Interviewer: A histidine on a helix of the bacterial protein MrfJ meets both chains of this antibody Fv.

The target sequence is: METEYIYFCVGTRIKEKRKYLGLSIVRLAEDMGITQQQFNRYERGTSRISIHYLMYLAEMFHVPVDYFFDQE

The starting binder is: VH: EVQLVQSGAEVKKPGSSVKVSCKASGGTISNHVISWVRQAPGQGLEWMGGILPIYGLINYAQKFQGRVTITADESTSTAYMELSSLRSEDTAVYYCARGGPYTLNLESWGQGTLVTVSS VL: NFMLTQPHSVSESPGKTVTISCTRSSGDIGIGFVYWYQQRPGSAPTTVIYRNTERPSGVPDRFSGSIDSSSNSASLTISGLKTEDEADYYCQSYDLPAREEVFGGGTKLTVL

How should we read its variants?

Designer: Every structure and binding outcome here is a prediction, with no measurement behind it. H: and L: mark heavy- and light-chain residues, numbered sequentially along each chain. Target residues, like that histidine, H52, have no prefix. Each candidate is built from and compared with the reference, the best design so far.

Interviewer: What do H:N59K, H:Y102D, L:L96I and L:E101Q do?

Designer: The candidate ranks far worse, with no reliable pose. H:N59 normally hydrogen-bonds to H52, where a long, charged lysine may fit poorly, but no substitution is isolated.

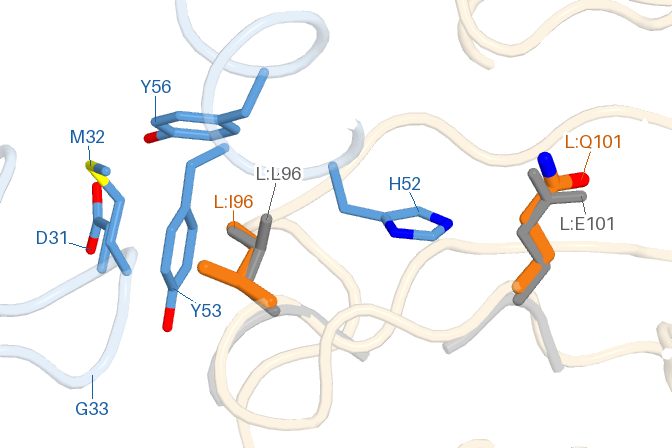
L:L96I and L:E101Q are overlaid on the reference pose near H52 and Y56, with old side chains gray, new ones orange and target residues blue. Throughout, dashed lines are the polar contacts of just the one model drawn; a bond that most other predictions lack is treated as absent in the text.

Interviewer: And L:Y94R with L:L96D?

Designer: Predicted binding is far weaker, and the pose is uncertain. L:Y94 rests against H52, and L:L96 against M32, Y53 and Y56, so charges plausibly disrupt a largely hydrophobic patch.

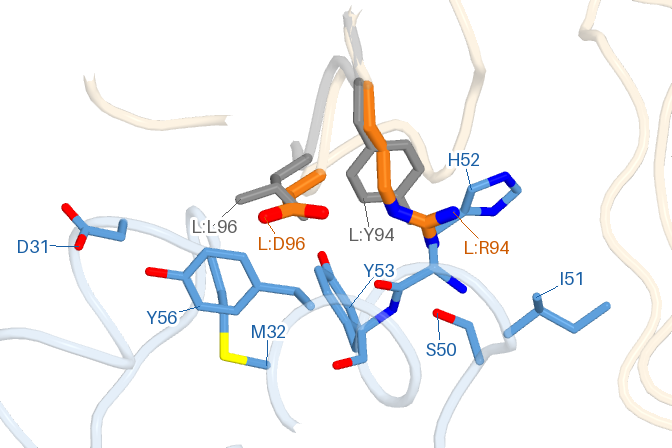
L:L96D and L:Y94R are overlaid on the reference pose near M32, H52 and Y56.

Interviewer: What about H:L104F with L:Y94G?

Designer: It ranks about level. Glycine gives up the contact with H52, while phenylalanine keeps H52 and M55 and adds I51, perhaps compensating. L:E101 replaces H:N59 in hydrogen-bonding to H52.

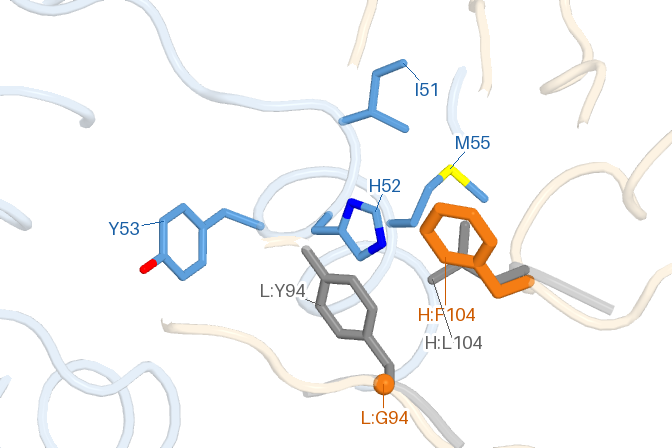
H:L104F and L:Y94G appear beside I51, H52 and M55.

Interviewer: H:G56F and L:L96F?

Designer: Together they are predicted to be harmless. H:F56 finds no lasting contact. L:F96 trades M32 for H52 and retains Y53 and Y56, suggesting that this patch accepts a larger hydrophobe.

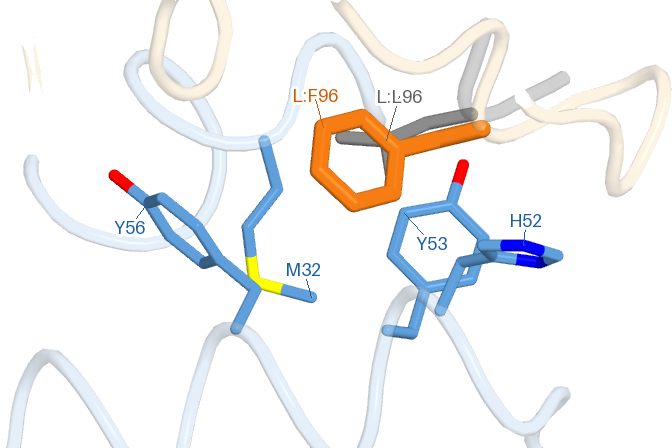
L:L96F appears near H52, Y53 and Y56, with the reference overlaid on the new pose.

Interviewer: How do H:Y55F, H:L104K, L:F33K and L:R99H fare?

Designer: They score about even with the reference. H:F55 loses the tyrosine's hydrogen bonds to the V65 and F69 backbone but keeps its hydrophobic contacts. L:K33 loses M60 and only grazes E59, which new hydrogen bonds from H:K104 to H52 and L:H99 to S50 may offset.

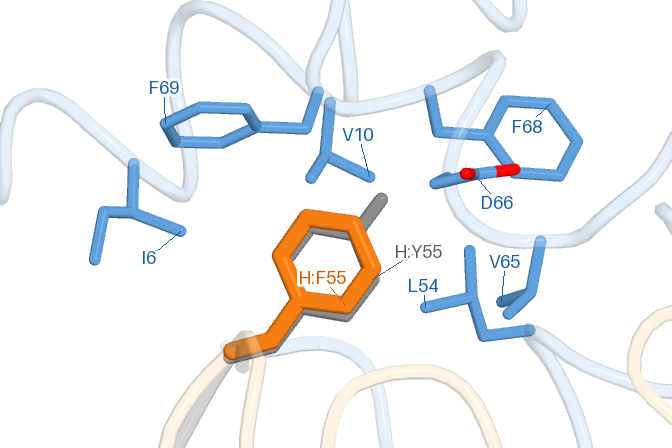
H:Y55F is shown among I6, V10, V65 and F69.

Interviewer: Suppose H:Y55F comes with H:T103I and L:F33R.

Designer: That is predicted to impair binding. H:F55 now reaches only I6 and F69. L:R33 forms a salt bridge with E59, but L:Y35 loses its hydrogen bond there. Since H:Y55F is tolerated in the previous candidate, its companions probably matter.

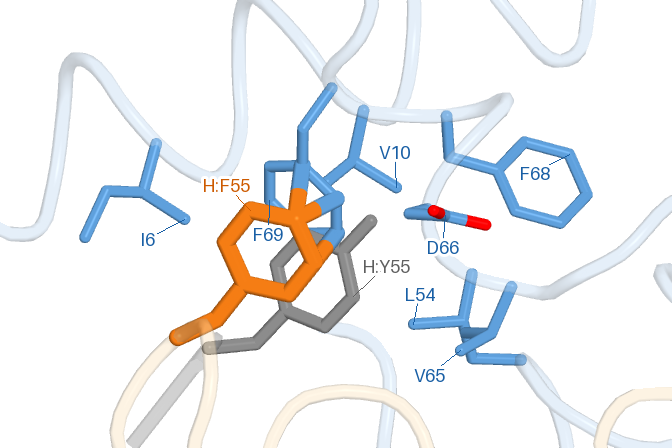
H:Y55F appears with I6, L54 and F69.

Interviewer: What of H:Y102L, L:Y35F and L:R51G?

Designer: Predicted binding is about unchanged. The light chain's salt bridge and hydrogen bonds to E59 disappear, as does most of H:Y102's packing along H62, V63 and P64. H:Y55 picks up Y7 and I49, but the contacts do not really explain this tolerance.

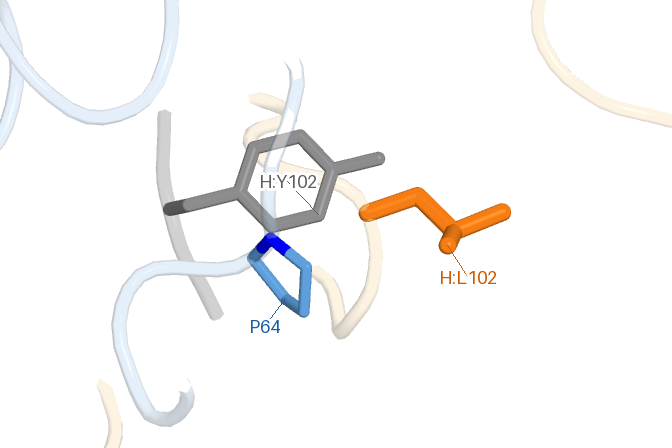
H:Y102L appears beside P64, with the reference overlaid on the new pose.

Interviewer: And L:F33Y with L:L96H?

Designer: The pair scores below the reference. L:Y33 leaves E59 and M60 for Y56, and L:H96 loses M32 and Y56. Both are more polar than before, which may suit the methionines less.

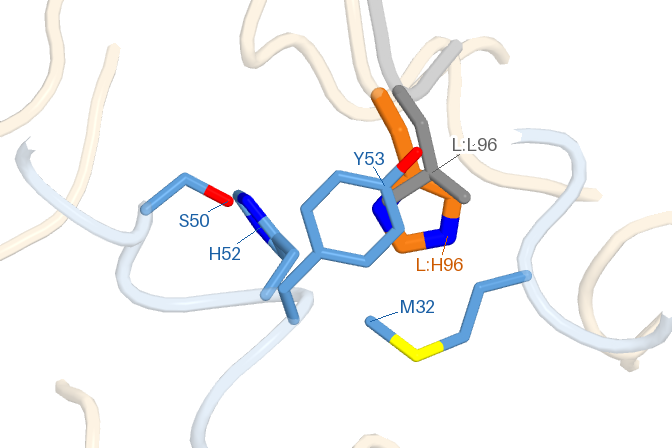
L:L96H appears near M32, H52 and Y53, with the reference overlaid on the new pose.

Interviewer: H:Y55F, H:N59K, H:Y102F and L:Y94R?

Designer: They rank far worse, and no dependable pose emerges. Lysine and arginine replace two neighbours of H52, possibly crowding it with positive charge.

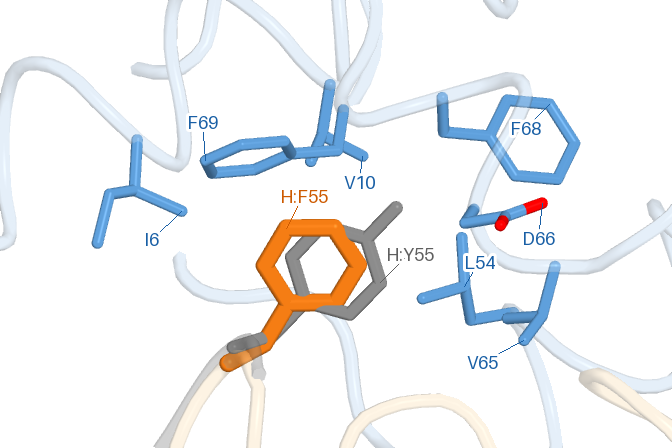
H:Y55F is overlaid on the reference pose near V65 and F69.

Interviewer: How about H:L57I, H:P101E, L:R99M and L:E100Y?

Designer: This candidate is predicted to bind more weakly. H:I57 adds F69, but H:E101 loses the backbone hydrogen bond to V65, and L:M99 the one to H52. Those losses may outweigh the extra packing.

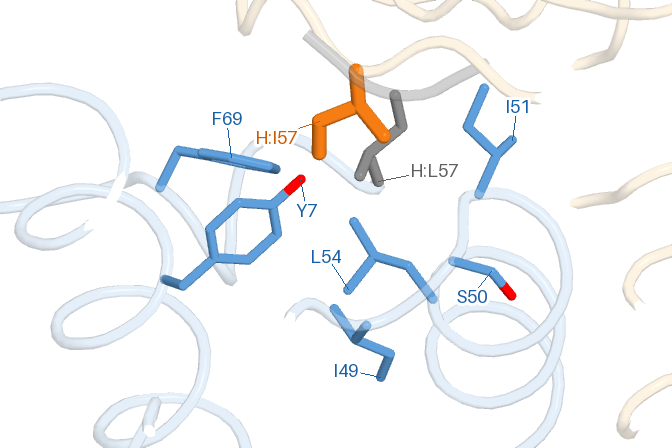
H:L57I is shown with Y7, I51 and F69.

Interviewer: What happens with H:Y55I and L:R99Q?

Designer: They are predicted to improve binding, and this candidate becomes the reference. Glutamine's amide can both donate and accept hydrogen bonds, and L:Q99 bonds to S50 and the H52 backbone while lying against Y53. L:E101 also bonds to H52. H:I55 keeps only I6 and F69, so the polar network is an appealing explanation, though neither substitution is tested alone.

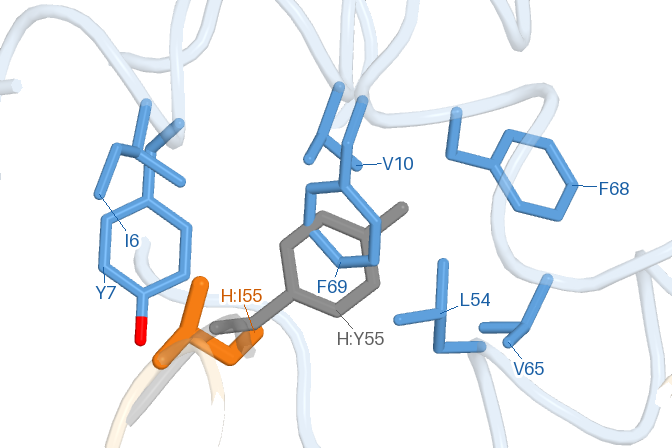
H:Y55I appears among I6, Y7, V65 and F69.

Interviewer: From there, H:L52W, H:Y102D, H:L104V and L:E100T?

Designer: The set scores above the reference and is carried forward. The broad ring of H:W52 extends from I51 to L54, V65 and F69. H:V104 leaves H52 but holds M55 and gains A58, E59 and V65. H:D102 gives up V63 and P64, and L:T100 stays peripheral. Wider hydrophobic coverage may contribute.

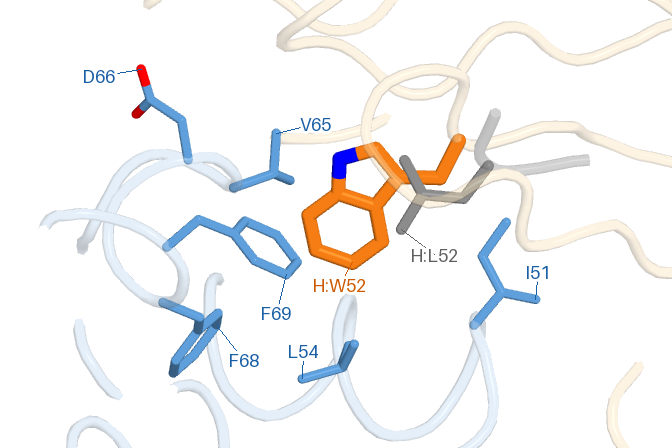
H:L52W is shown against I51, L54, V65 and F69.

Interviewer: And H:T103V, H:N105H, L:R51I and L:L96D?

Designer: They are predicted to be very harmful, leaving no trustworthy pose. H:T103 and L:R51 are polar partners of E59, and their replacements cannot make those side-chain bonds. Aspartate again faces the M32 patch, another possible cost.

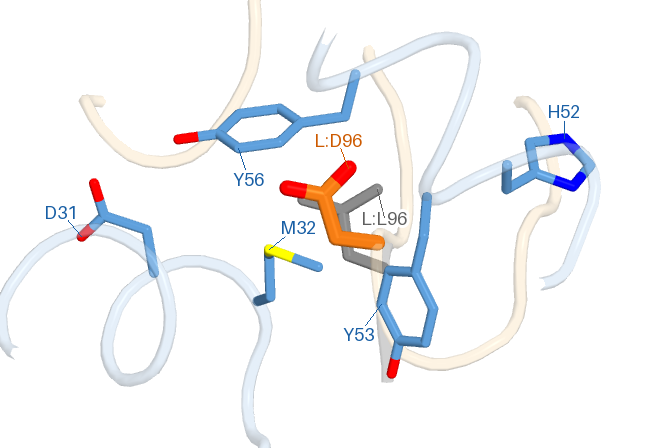
L:L96D is overlaid on the reference pose near D31, M32 and Y56.

Interviewer: What about H:W52L, H:V104L and L:G32P?

Designer: This is predicted to bind more tightly and becomes the reference. L:P32 settles against Y56, which glycine only brushes. The restored leucines cover less, but H:P101 regains its backbone bond to V65 and H:D102 forms one with E59. Backbone fit may therefore matter more than bulk.

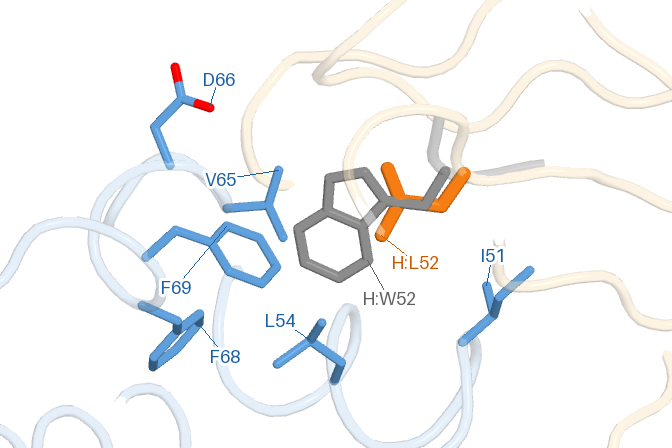
H:W52L appears with I51, V65 and F69.

Interviewer: H:I51V, H:T103V, L:F33Y and L:Y50S?

Designer: They score far below the reference. Valine has threonine's shape without its hydroxyl, and H:V103 leaves E59 for M55 and V65. H:D102's backbone bond goes too, and L:Y33 loses Y56 and M60. The other two positions hardly meet the target, so they seem less likely causes.

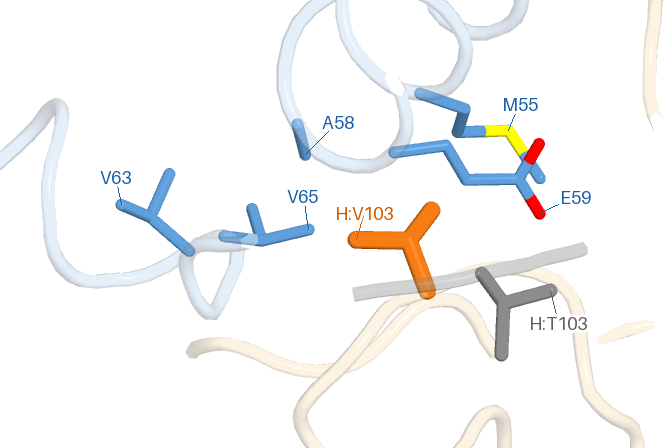
H:T103V is shown near M55, E59 and V65.

Interviewer: How do H:D102Y, H:T103I and L:Q99M compare?

Designer: They are predicted to impair binding greatly. H:Y102 recovers H62, V63 and P64, but both heavy-chain positions lose their hydrogen bonds to E59, and L:M99 loses those to S50 and H52. Packing apparently cannot replace them here.

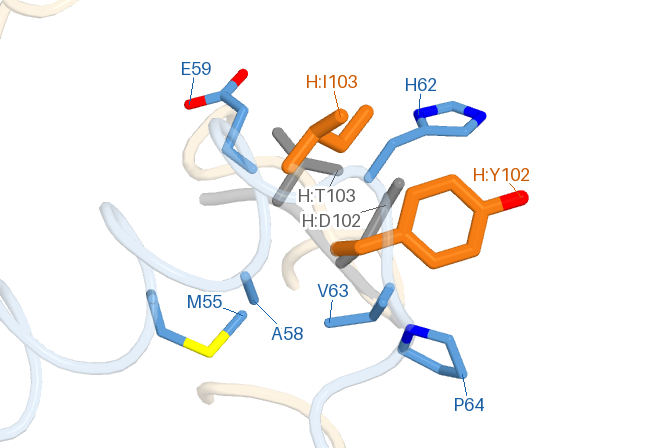
H:D102Y and H:T103I appear beside E59, H62 and P64.

Interviewer: And H:L52Y, L:F33I, L:R51K and L:L96V?

Designer: That ranks far worse. H:Y52 gains packing, but L:K51 loses the E59 salt bridge despite keeping its charge. The smaller L:I33 loses Y56 and M60, L:V96 loses H52, and H:N31 separates from D66. The cost may be shared.

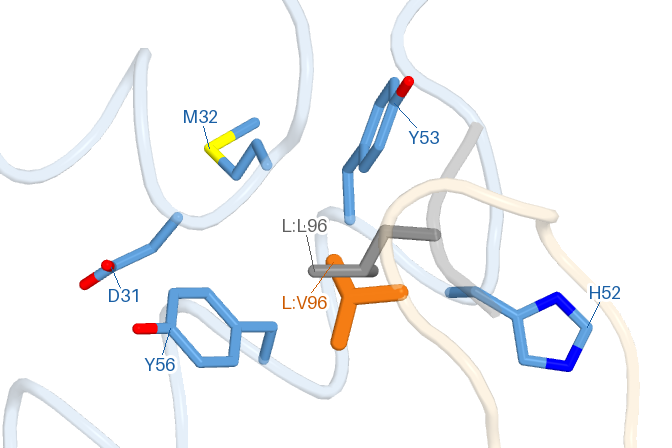
L:L96V is shown with M32, H52, Y53 and Y56.

Interviewer: Which design ranks best overall?

Designer: The current reference, which carries H:Y55I, H:Y102D, L:G32P, L:R99Q and L:E100T. It ranks far better than the start, with a confidently predicted interface.

Its sequence is: VH: EVQLVQSGAEVKKPGSSVKVSCKASGGTISNHVISWVRQAPGQGLEWMGGILPIIGLINYAQKFQGRVTITADESTSTAYMELSSLRSEDTAVYYCARGGPDTLNLESWGQGTLVTVSS VL: NFMLTQPHSVSESPGKTVTISCTRSSGDIGIPFVYWYQQRPGSAPTTVIYRNTERPSGVPDRFSGSIDSSSNSASLTISGLKTEDEADYYCQSYDLPAQTEVFGGGTKLTVL

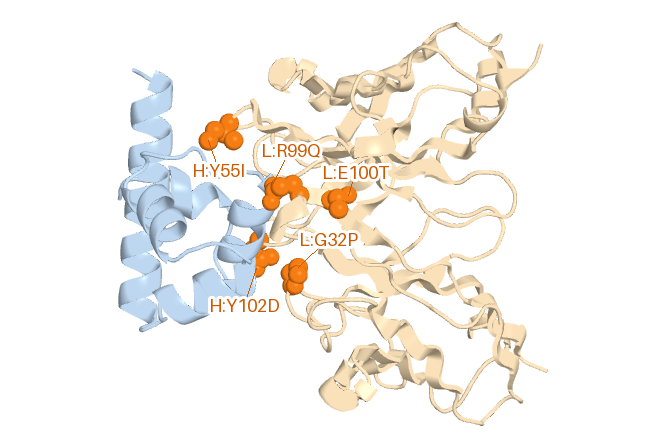
The whole complex shows the target in pale blue, the binder in pale orange and side chains differing from the start as orange spheres.

Interviewer: So what does MrfJ want from a binder?

Designer: The predictions favor hydrogen bonds around H52 and E59, flanked by hydrophobic packing. Near S50 and H52, that means the amides H:N59 and L:Q99, supported by L:E101. At E59, it means H:T103's hydroxyl and H:D102's backbone, joined by L:Y35 and L:R51, although one candidate tolerates losing those last two. H:P101 pairs with the V65 backbone.

Medium-sized hydrophobes suffice at H:L52, H:I55 and H:L104, covering I51, F69 and M55. L:P32, L:F33 and L:L96 suit the surface around Y56.

The predictions disfavor candidates with H:N59K or L:Y94R beside H52, L:L96D against the hydrophobic patch, or valine or isoleucine replacing H:T103. Because substitutions always come in groups, each individual preference remains an inference.